# Substitutions in a minibinder against a Betaproteobacteria oxidoreductase

The target is an oxidoreductase from Betaproteobacteria.

Target sequence: MPELILNGAVVADTFVRIAEVDDLAQLPVDQDVLAPLSVWQAMPERLIDRAGRRGLLLAPDADPTQAQPFFSRLDVIAVEFPSMVDGRGFSLAYLLRTRLGWRGELRAVGPLLRDQLQMLARVGFDAMSLREGQDLHAALSSLRDFSAPYQGSADEARPLFARASLESSHV

Starting binder: MIVRITYEGLTVTADVEKSPVISPSGREKERVHITFTVKKGDEERFRRMKWAFQLIIFEYLVLERGIEPEDSLFEYEFTVN

Predicted complex (target, then binder):
């Protein structure tokens, strides 16, 4: 069974991705399911009427405002990272957490490496799947202080740019 | 705009280019294209910290320079010089 890191612990990943509504016919009614935005927009009741947990998978170029109507029905939002160099999901996480008010589980999925986990947590991800072959327990020990997702609370950690030195030129 | 960023002892240059773009639905948006350039010899250190620099420039542009993320399309590119 595949595993992921959730809130500082290694847990089983119980979610199965589907591509289309017809894929649901092959799954137990209590299966946790990640469905793309197209399925949620077309036939949300097919997901809502199931016993399992319901998730939304966002492509890196998705408009996250289109997820807002479903927030009360979602258990998980997963953001797809196609590669280690694709940072578009970072903007999605920022918007979801800080502007759109998503407070549920936010999952980063893709070929991620343990070196990226602390930064993913800072941007608001509380669940991460890593590239196949990674030792999740070793990765977790490098995250010792991984305790809370980015939430925009009054006691939130300082923005990372405040820890950097930046010098800009006139545009 | 050119932004020189130093974080954890590594300095990279971010070239930020903004241009108008029209979405397929006709909405006006601003494309914010960020090209990071790292010095030859710093590639491995940069690889391990790419996401930090992406977050740093994103936070700087949104929080300090006032770019509105709802109306922007952020894109990242990485080069070695």
């Amino acid at each position: 069974m595949p595993e992921l890191i959730l809130n500082g612990a290694v847990v089983a990943d119980t979610f199965v991705r589907i591509a289309e509504v017809d894929d649901l016919a092959q799954l137990p009614v209590d299966q946790d399911v990640l469905a793309p935005l197209s399925v949620w927009q077309a036939m949300p009741e097919r997901l809502i009427d199931r016993a399992g947990r319901r998730g939304l998978l966002l492509a890196p170029d998705a408009d996250p405002t289109q997820a807002q109507p479903f927030f009360s029905r979602l258990d998980v939002i997963a953001v797809e990272f196609p590669s280690m160099v694709d940072g578009r999901g970072f903007s999605l996480a920022y918007l979801l957490r800080t502007r759109l008010g998503w407070r549920g589980e936010l999952r980063a999925v893709g070929p991620l490496l343990r070196d990226q986990l602390q930064m993913l947590a800072r941007v608001g991800f509380d669940a991460m799947s890593l590239r196949e072959g990674q030792d999740l327990h070793a990765a977790l020990s490098s995250l010792r202080d991984f305790s809370a997702p980015y939430q925009g609370s009054a006691d939130e950690a300082r923005p990372l740019f405040a820890r950097a030195s930046l010098e800009s030129s006139h545009v | 705009m050119i932004v020189r960023i130093t974080y954890e002892g590594l300095t990279v240059t971010a070239d930020v280019e903004k241009s108008p773009v029209i979405s397929p639905s006709g909405r006006e948006k601003e494309r914010v294209h960020i090209t990071f350039t790292v010095k030859k010899g710093d590639e491995e250190r940069f690889r391990r910290m790419k996401w930090a620099f992406q977050l740093i420039i994103f936070e700087y542009l949104v929080l300090e320079r006032g770019i509105e993320p709802e109306d922007s399309l952020f894109e990242y590119e990485f080069t070695v010089n």

Every structure and outcome here is computed; nothing has been measured.

## Step 1: K50Q

It would seem that K50Q leaves predicted affinity where it was. The binder's Lys50 sits in the helix and rests against target Val85, and glutamine does the same, so that contact probably needs no positive charge. New interactions appear elsewhere, including binder Trp51 against target Phe90, but bring no net benefit. The starting design remains the baseline.

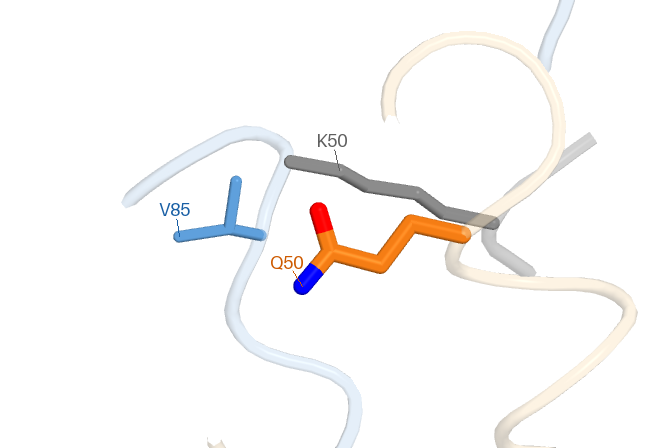
K50Q beside target Val85, with the old side chain in gray, the new one in orange and the target in blue. Dashes in these pictures mark polar contacts in a single prediction; the text counts only contacts that most of the models share.

## Step 2: E59R/E68R

The prediction for E59R/E68R is strongly affinity-reducing. In the baseline, the binder's helix residue Glu59 hydrogen-bonds to the backbone of target Leu160 and Phe161, while its loop residue Glu68 forms a salt bridge with target Arg99.

With both charges reversed, the binder cannot be placed reliably. Arginine is probably a poor partner for backbone NH groups and would repel another arginine, though the two effects cannot be separated here.

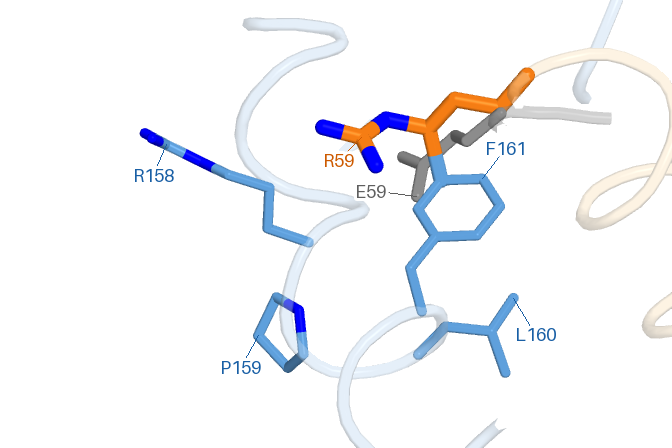
E59R with target Arg158, Pro159, Leu160 and Phe161.

## Step 3: I5Y

With I5Y, the binder likely ranks below the baseline in predicted affinity. Ile5, on the binder's first strand, contacts target Leu166, and its neighbours Arg4 and Thr6 pair backbone to backbone with the target. The variant has no dependable bound model. One plausible reading is that tyrosine is too bulky for the space beside these paired strands.

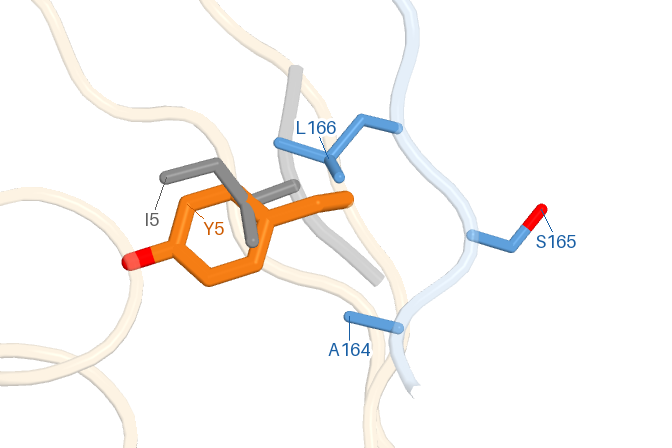
I5Y with target Ala164, Ser165 and Leu166.

## Step 4: E70Y/F78Y

There is reason to expect that E70Y/F78Y makes binding stronger. The binder's loop residue Glu70 only grazes target Leu95 and Arg99, whereas Tyr70 lies against Leu95 and Asp63 and hydrogen-bonds to the latter. On the binder's fourth strand, Tyr78 settles onto target Val85, which Phe78 hardly reaches.

Replacing an acid with a hydrogen-bond donor near an aspartate makes chemical sense, but either substitution could supply the gain. Both enter the baseline.

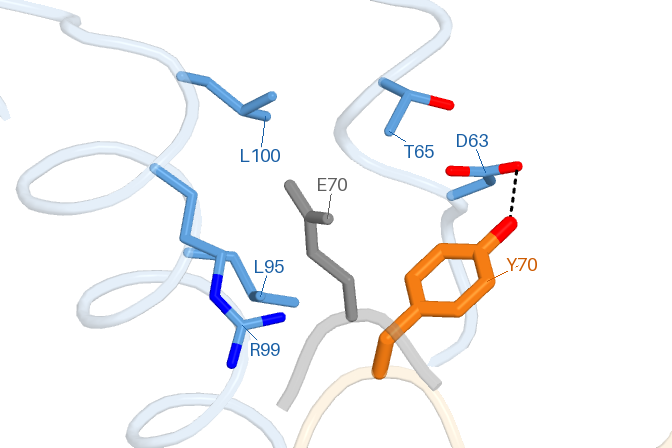
E70Y with target Asp63, Thr65, Leu95 and Arg99.

## Step 5: R27Y

R27Y appears to impair predicted binding. Arg27, on the binder's third strand, forms a salt bridge with target Asp63, while tyrosine finds no lasting contact. Binder Tyr78 also loses its hold on target Val85. The missing charge pair is the likeliest cause, and Arg27 stays.

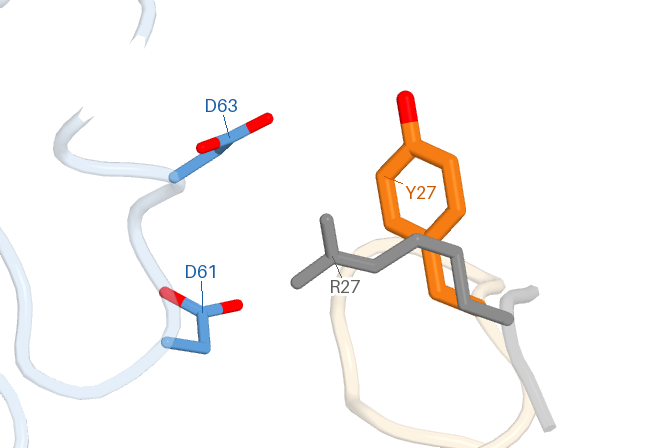
R27Y with target Asp61 and Asp63.

## Step 6: P24S/F58W

The binder with P24S/F58W is predicted to outbind the baseline. In its helix, Trp58 keeps the contacts that phenylalanine makes with target Phe90, Ser91 and Tyr94, and adds a hydrogen bond to Ser91. Binder loop position 24 only brushes target Asp61, whether as proline or serine.

Elsewhere, binder Tyr70 gains contact with target Thr65, while binder Tyr60 and Val62 lose some packing. An indole ring, with its broad face and NH donor, seems suited to a patch of aromatics around a serine, although F58W is never tested alone. Both substitutions carry forward.

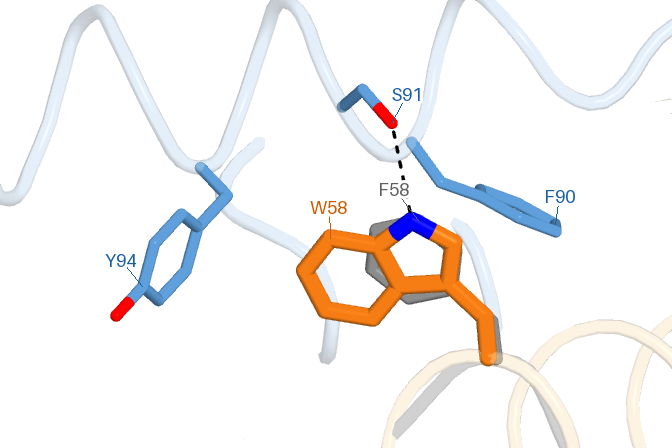
F58W with target Phe90, Ser91 and Tyr94.

## Step 7: W51M

It would seem that W51M raises predicted affinity. The binder's helix residue Trp51 meets a largely hydrophobic patch made of target Phe81, Phe90, Leu112, Gln116, Met119 and Leu120. Methionine gives up Phe81 and Leu112 but keeps the rest, and binder Tyr60 regains its contact with target Phe161.

Touching more of the target is therefore not always better. A flexible side chain may fit here more comfortably than a large, rigid ring. Met51 joins the baseline.

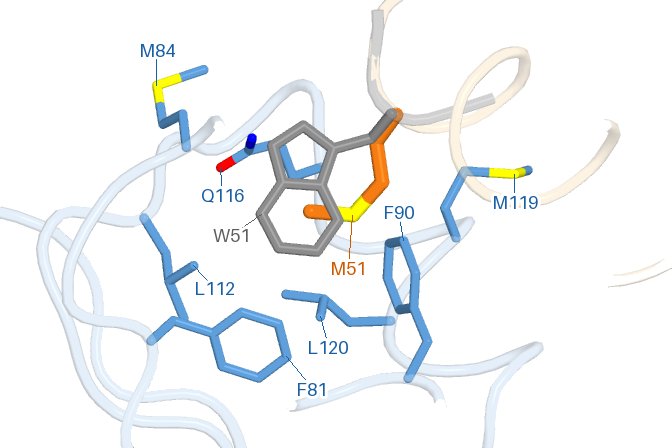
W51M with target Phe81, Phe90, Leu112, Gln116, Met119 and Leu120.

## Step 8: S24K/Y70R

The prediction for S24K/Y70R is affinity-neutral. In the current baseline, binder Ser24 hydrogen-bonds to target Asp61, which lysine scarcely reaches. Binder Arg70 forms a salt bridge with target Asp63, replacing tyrosine's hydrogen bond and its packing against Asp63, Thr65 and Leu95. The new charge pair may roughly offset the losses, and the baseline is unchanged.

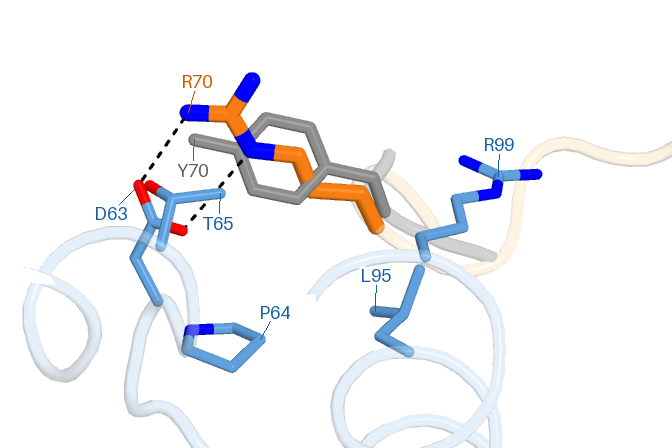
Y70R with target Asp63, Thr65, Leu95 and Arg99.

## Step 9: F74L

With F74L, the binder likely falls below the baseline in modelled affinity. Phe74, on its fourth strand, shares a backbone hydrogen bond with target Gly87 and also lies against it. Leucine keeps the bond but, in this model, loses the packing. A flat ring may cover the backbone at a glycine better than a branched side chain can. Phe74 stays.

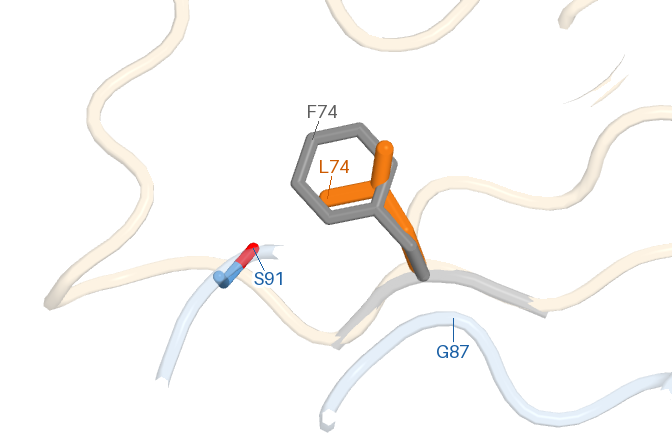
F74L with target Gly87 and Ser91.

## Step 10: Y7I/M51Y

There is reason to expect that Y7I/M51Y makes binding much weaker. Tyr7, on the binder's first strand, rests on target Leu160 and Ala164, whereas isoleucine merely skims Ala164. Binder Tyr51 picks up target Met84 but loses Leu120.

Binder Glu59 also loses its hydrogen bond to the backbone of target Phe161, and both it and binder Leu63 lose contact with target Pro159. Shrinking one side chain while enlarging another may shift how the helix sits. Neither substitution is kept.

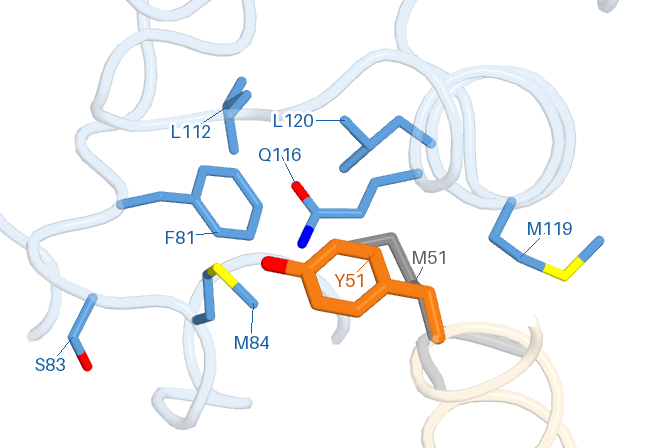
M51Y with target Met84, Gln116, Met119 and Leu120.

## Step 11: I5S/P69W

I5S/P69W appears to impair predicted binding severely. In the baseline, binder Ile5 contacts target Leu166, and the binder's loop residue Pro69 sits against target Ser91 and Tyr94. The variant yields no trustworthy bound arrangement, so any explanation is tentative. Serine removes hydrophobic surface, while tryptophan adds bulk and releases proline's constraint on the loop. The baseline stands.

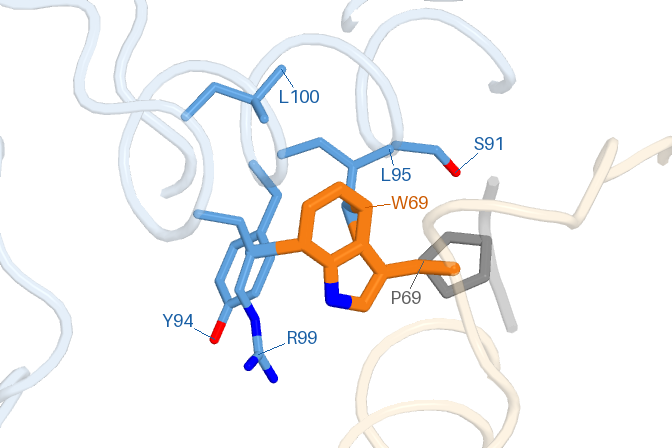
P69W with target Ser91, Tyr94, Leu95 and Arg99.

## Step 12: Y60A/Y70N

The binder with Y60A/Y70N is predicted to match the baseline. Trimming its helix residue Tyr60 removes a hydrogen bond to target Ser168 and most of its contact with Phe161 and Leu166. Binder Asn70 still hydrogen-bonds to target Asp63 and touches Leu95.

Meanwhile, binder Arg47 gains a salt bridge with target Asp115, and binder Pro69 reaches target Leu95 and Arg99. These may compensate, or Tyr60 may matter less than its contacts suggest. The pair is not carried forward.

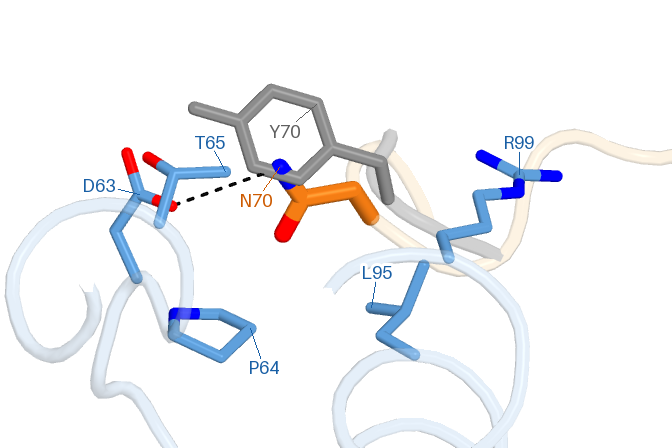
Y70N with target Asp63, Thr65, Leu95 and Arg99.

## Step 13: R65E/E68L

It would seem that R65E/E68L leaves predicted affinity far lower. The binder's helix residue Arg65 is only marginally in contact with target Ser168 and His170, while binder Glu68 pairs with target Arg99. No reliable complex emerges for the variant. Leucine cannot form that salt bridge, and step 2 also removes Glu68, but both steps include another substitution, so its importance remains an inference. Both changes are dropped.

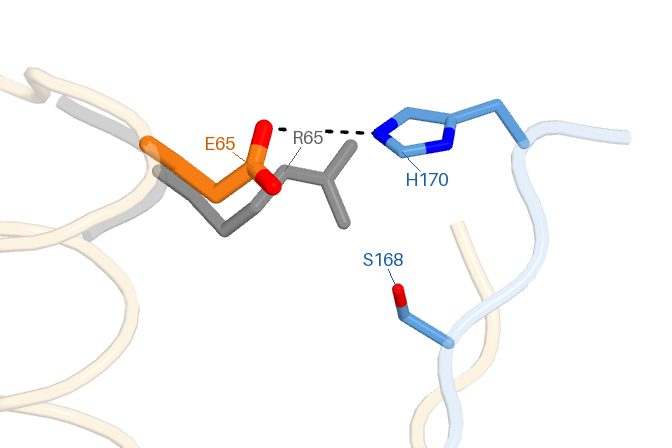
R65E with target Ser168 and His170.

## Step 14: M51V/E75V

The prediction for M51V/E75V is sharply affinity-reducing. Binder Val51 keeps target Phe90, Gln116 and Met119 but no longer reaches Leu120. Position 75, on the binder's fourth strand, has little target contact before or after. Valine is short and tends to disfavor helices, which may contribute, but the contacts alone do not explain so large a drop. The baseline holds.

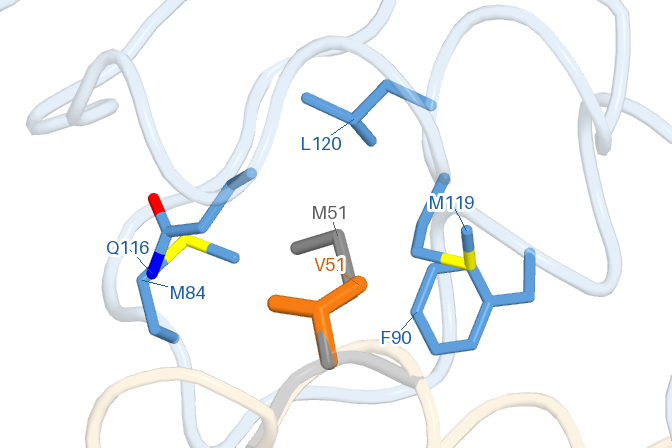
M51V with target Phe90, Gln116, Met119 and Leu120.

## Step 15: M1E/F74L

With M1E/F74L, the binder likely ranks below the baseline in predicted binding. Its Met1 only grazes target Ser169, whereas Glu1 hydrogen-bonds to Ser168 and contacts His170. At the same time, binder Tyr60 loses its interactions with target Ser168 and Phe161.

Binder Leu74 keeps both the backbone bond and the packing with target Gly87 this time, so lost packing cannot explain both F74L results. Still, step 9 suggests that leucine is a liability, and the new terminal contacts do not rescue it. Neither substitution is kept.

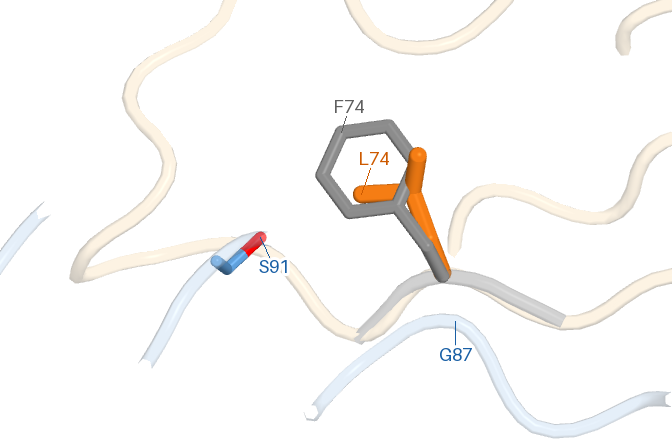
F74L alongside target Gly87 and Ser91.

## The resulting design

The best design carries P24S/W51M/F58W/E70Y/F78Y, from steps 4, 6 and 7. It is predicted to bind far better than the start, with a confidently modelled interface.

Final binder: MIVRITYEGLTVTADVEKSPVISSSGREKERVHITFTVKKGDEERFRRMKMAFQLIIWEYLVLERGIEPYDSLFEYEYTVN

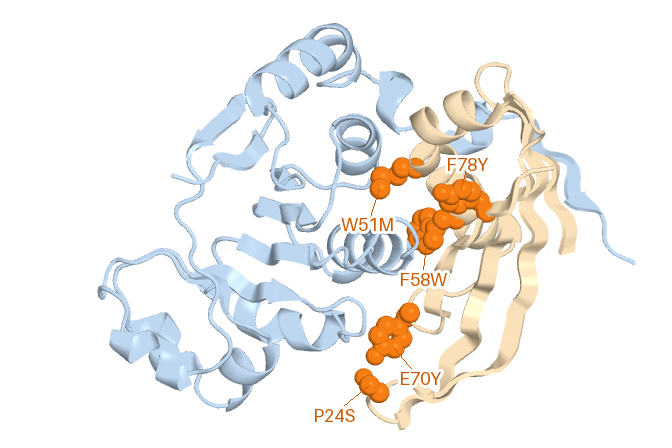
The final complex, with the target in pale blue, the binder in pale orange and side chains that differ from the start as orange spheres.

## What this target wants from a binder

The predictions favor a helix packed against hydrophobic target surface, supported by backbone pairing. The binder's Ile2, Arg4 and Thr6 pair with target Ser169, Glu167 and Ser165, and its Phe74 and Tyr76 pair with target Gly87 and Val85. On these strands, the models prefer isoleucine at position 5 and phenylalanine at 74.

On the binder's helix, they favor a long, flexible hydrophobe at 51, where methionine beats tryptophan directly. Paired substitutions also point to an aromatic hydrogen-bond donor at 58, facing target Ser91, and an acid at 59, facing the backbone of target Leu160 and Phe161.

Around that core, the predictions favor polar complementarity: binder Arg27 and a hydrogen-bond donor at 70 opposite target Asp63, and probably Glu68 opposite target Arg99. Binder positions 24, 50, 60 and 70 appear to tolerate some variation.

The clearest substitutions to avoid are I5Y, R27Y and F74L, each predicted to weaken binding on its own. The largest predicted losses come from E59R/E68R, Y7I/M51Y, I5S/P69W, R65E/E68L and M51V/E75V, where neither member of a pair can be blamed alone.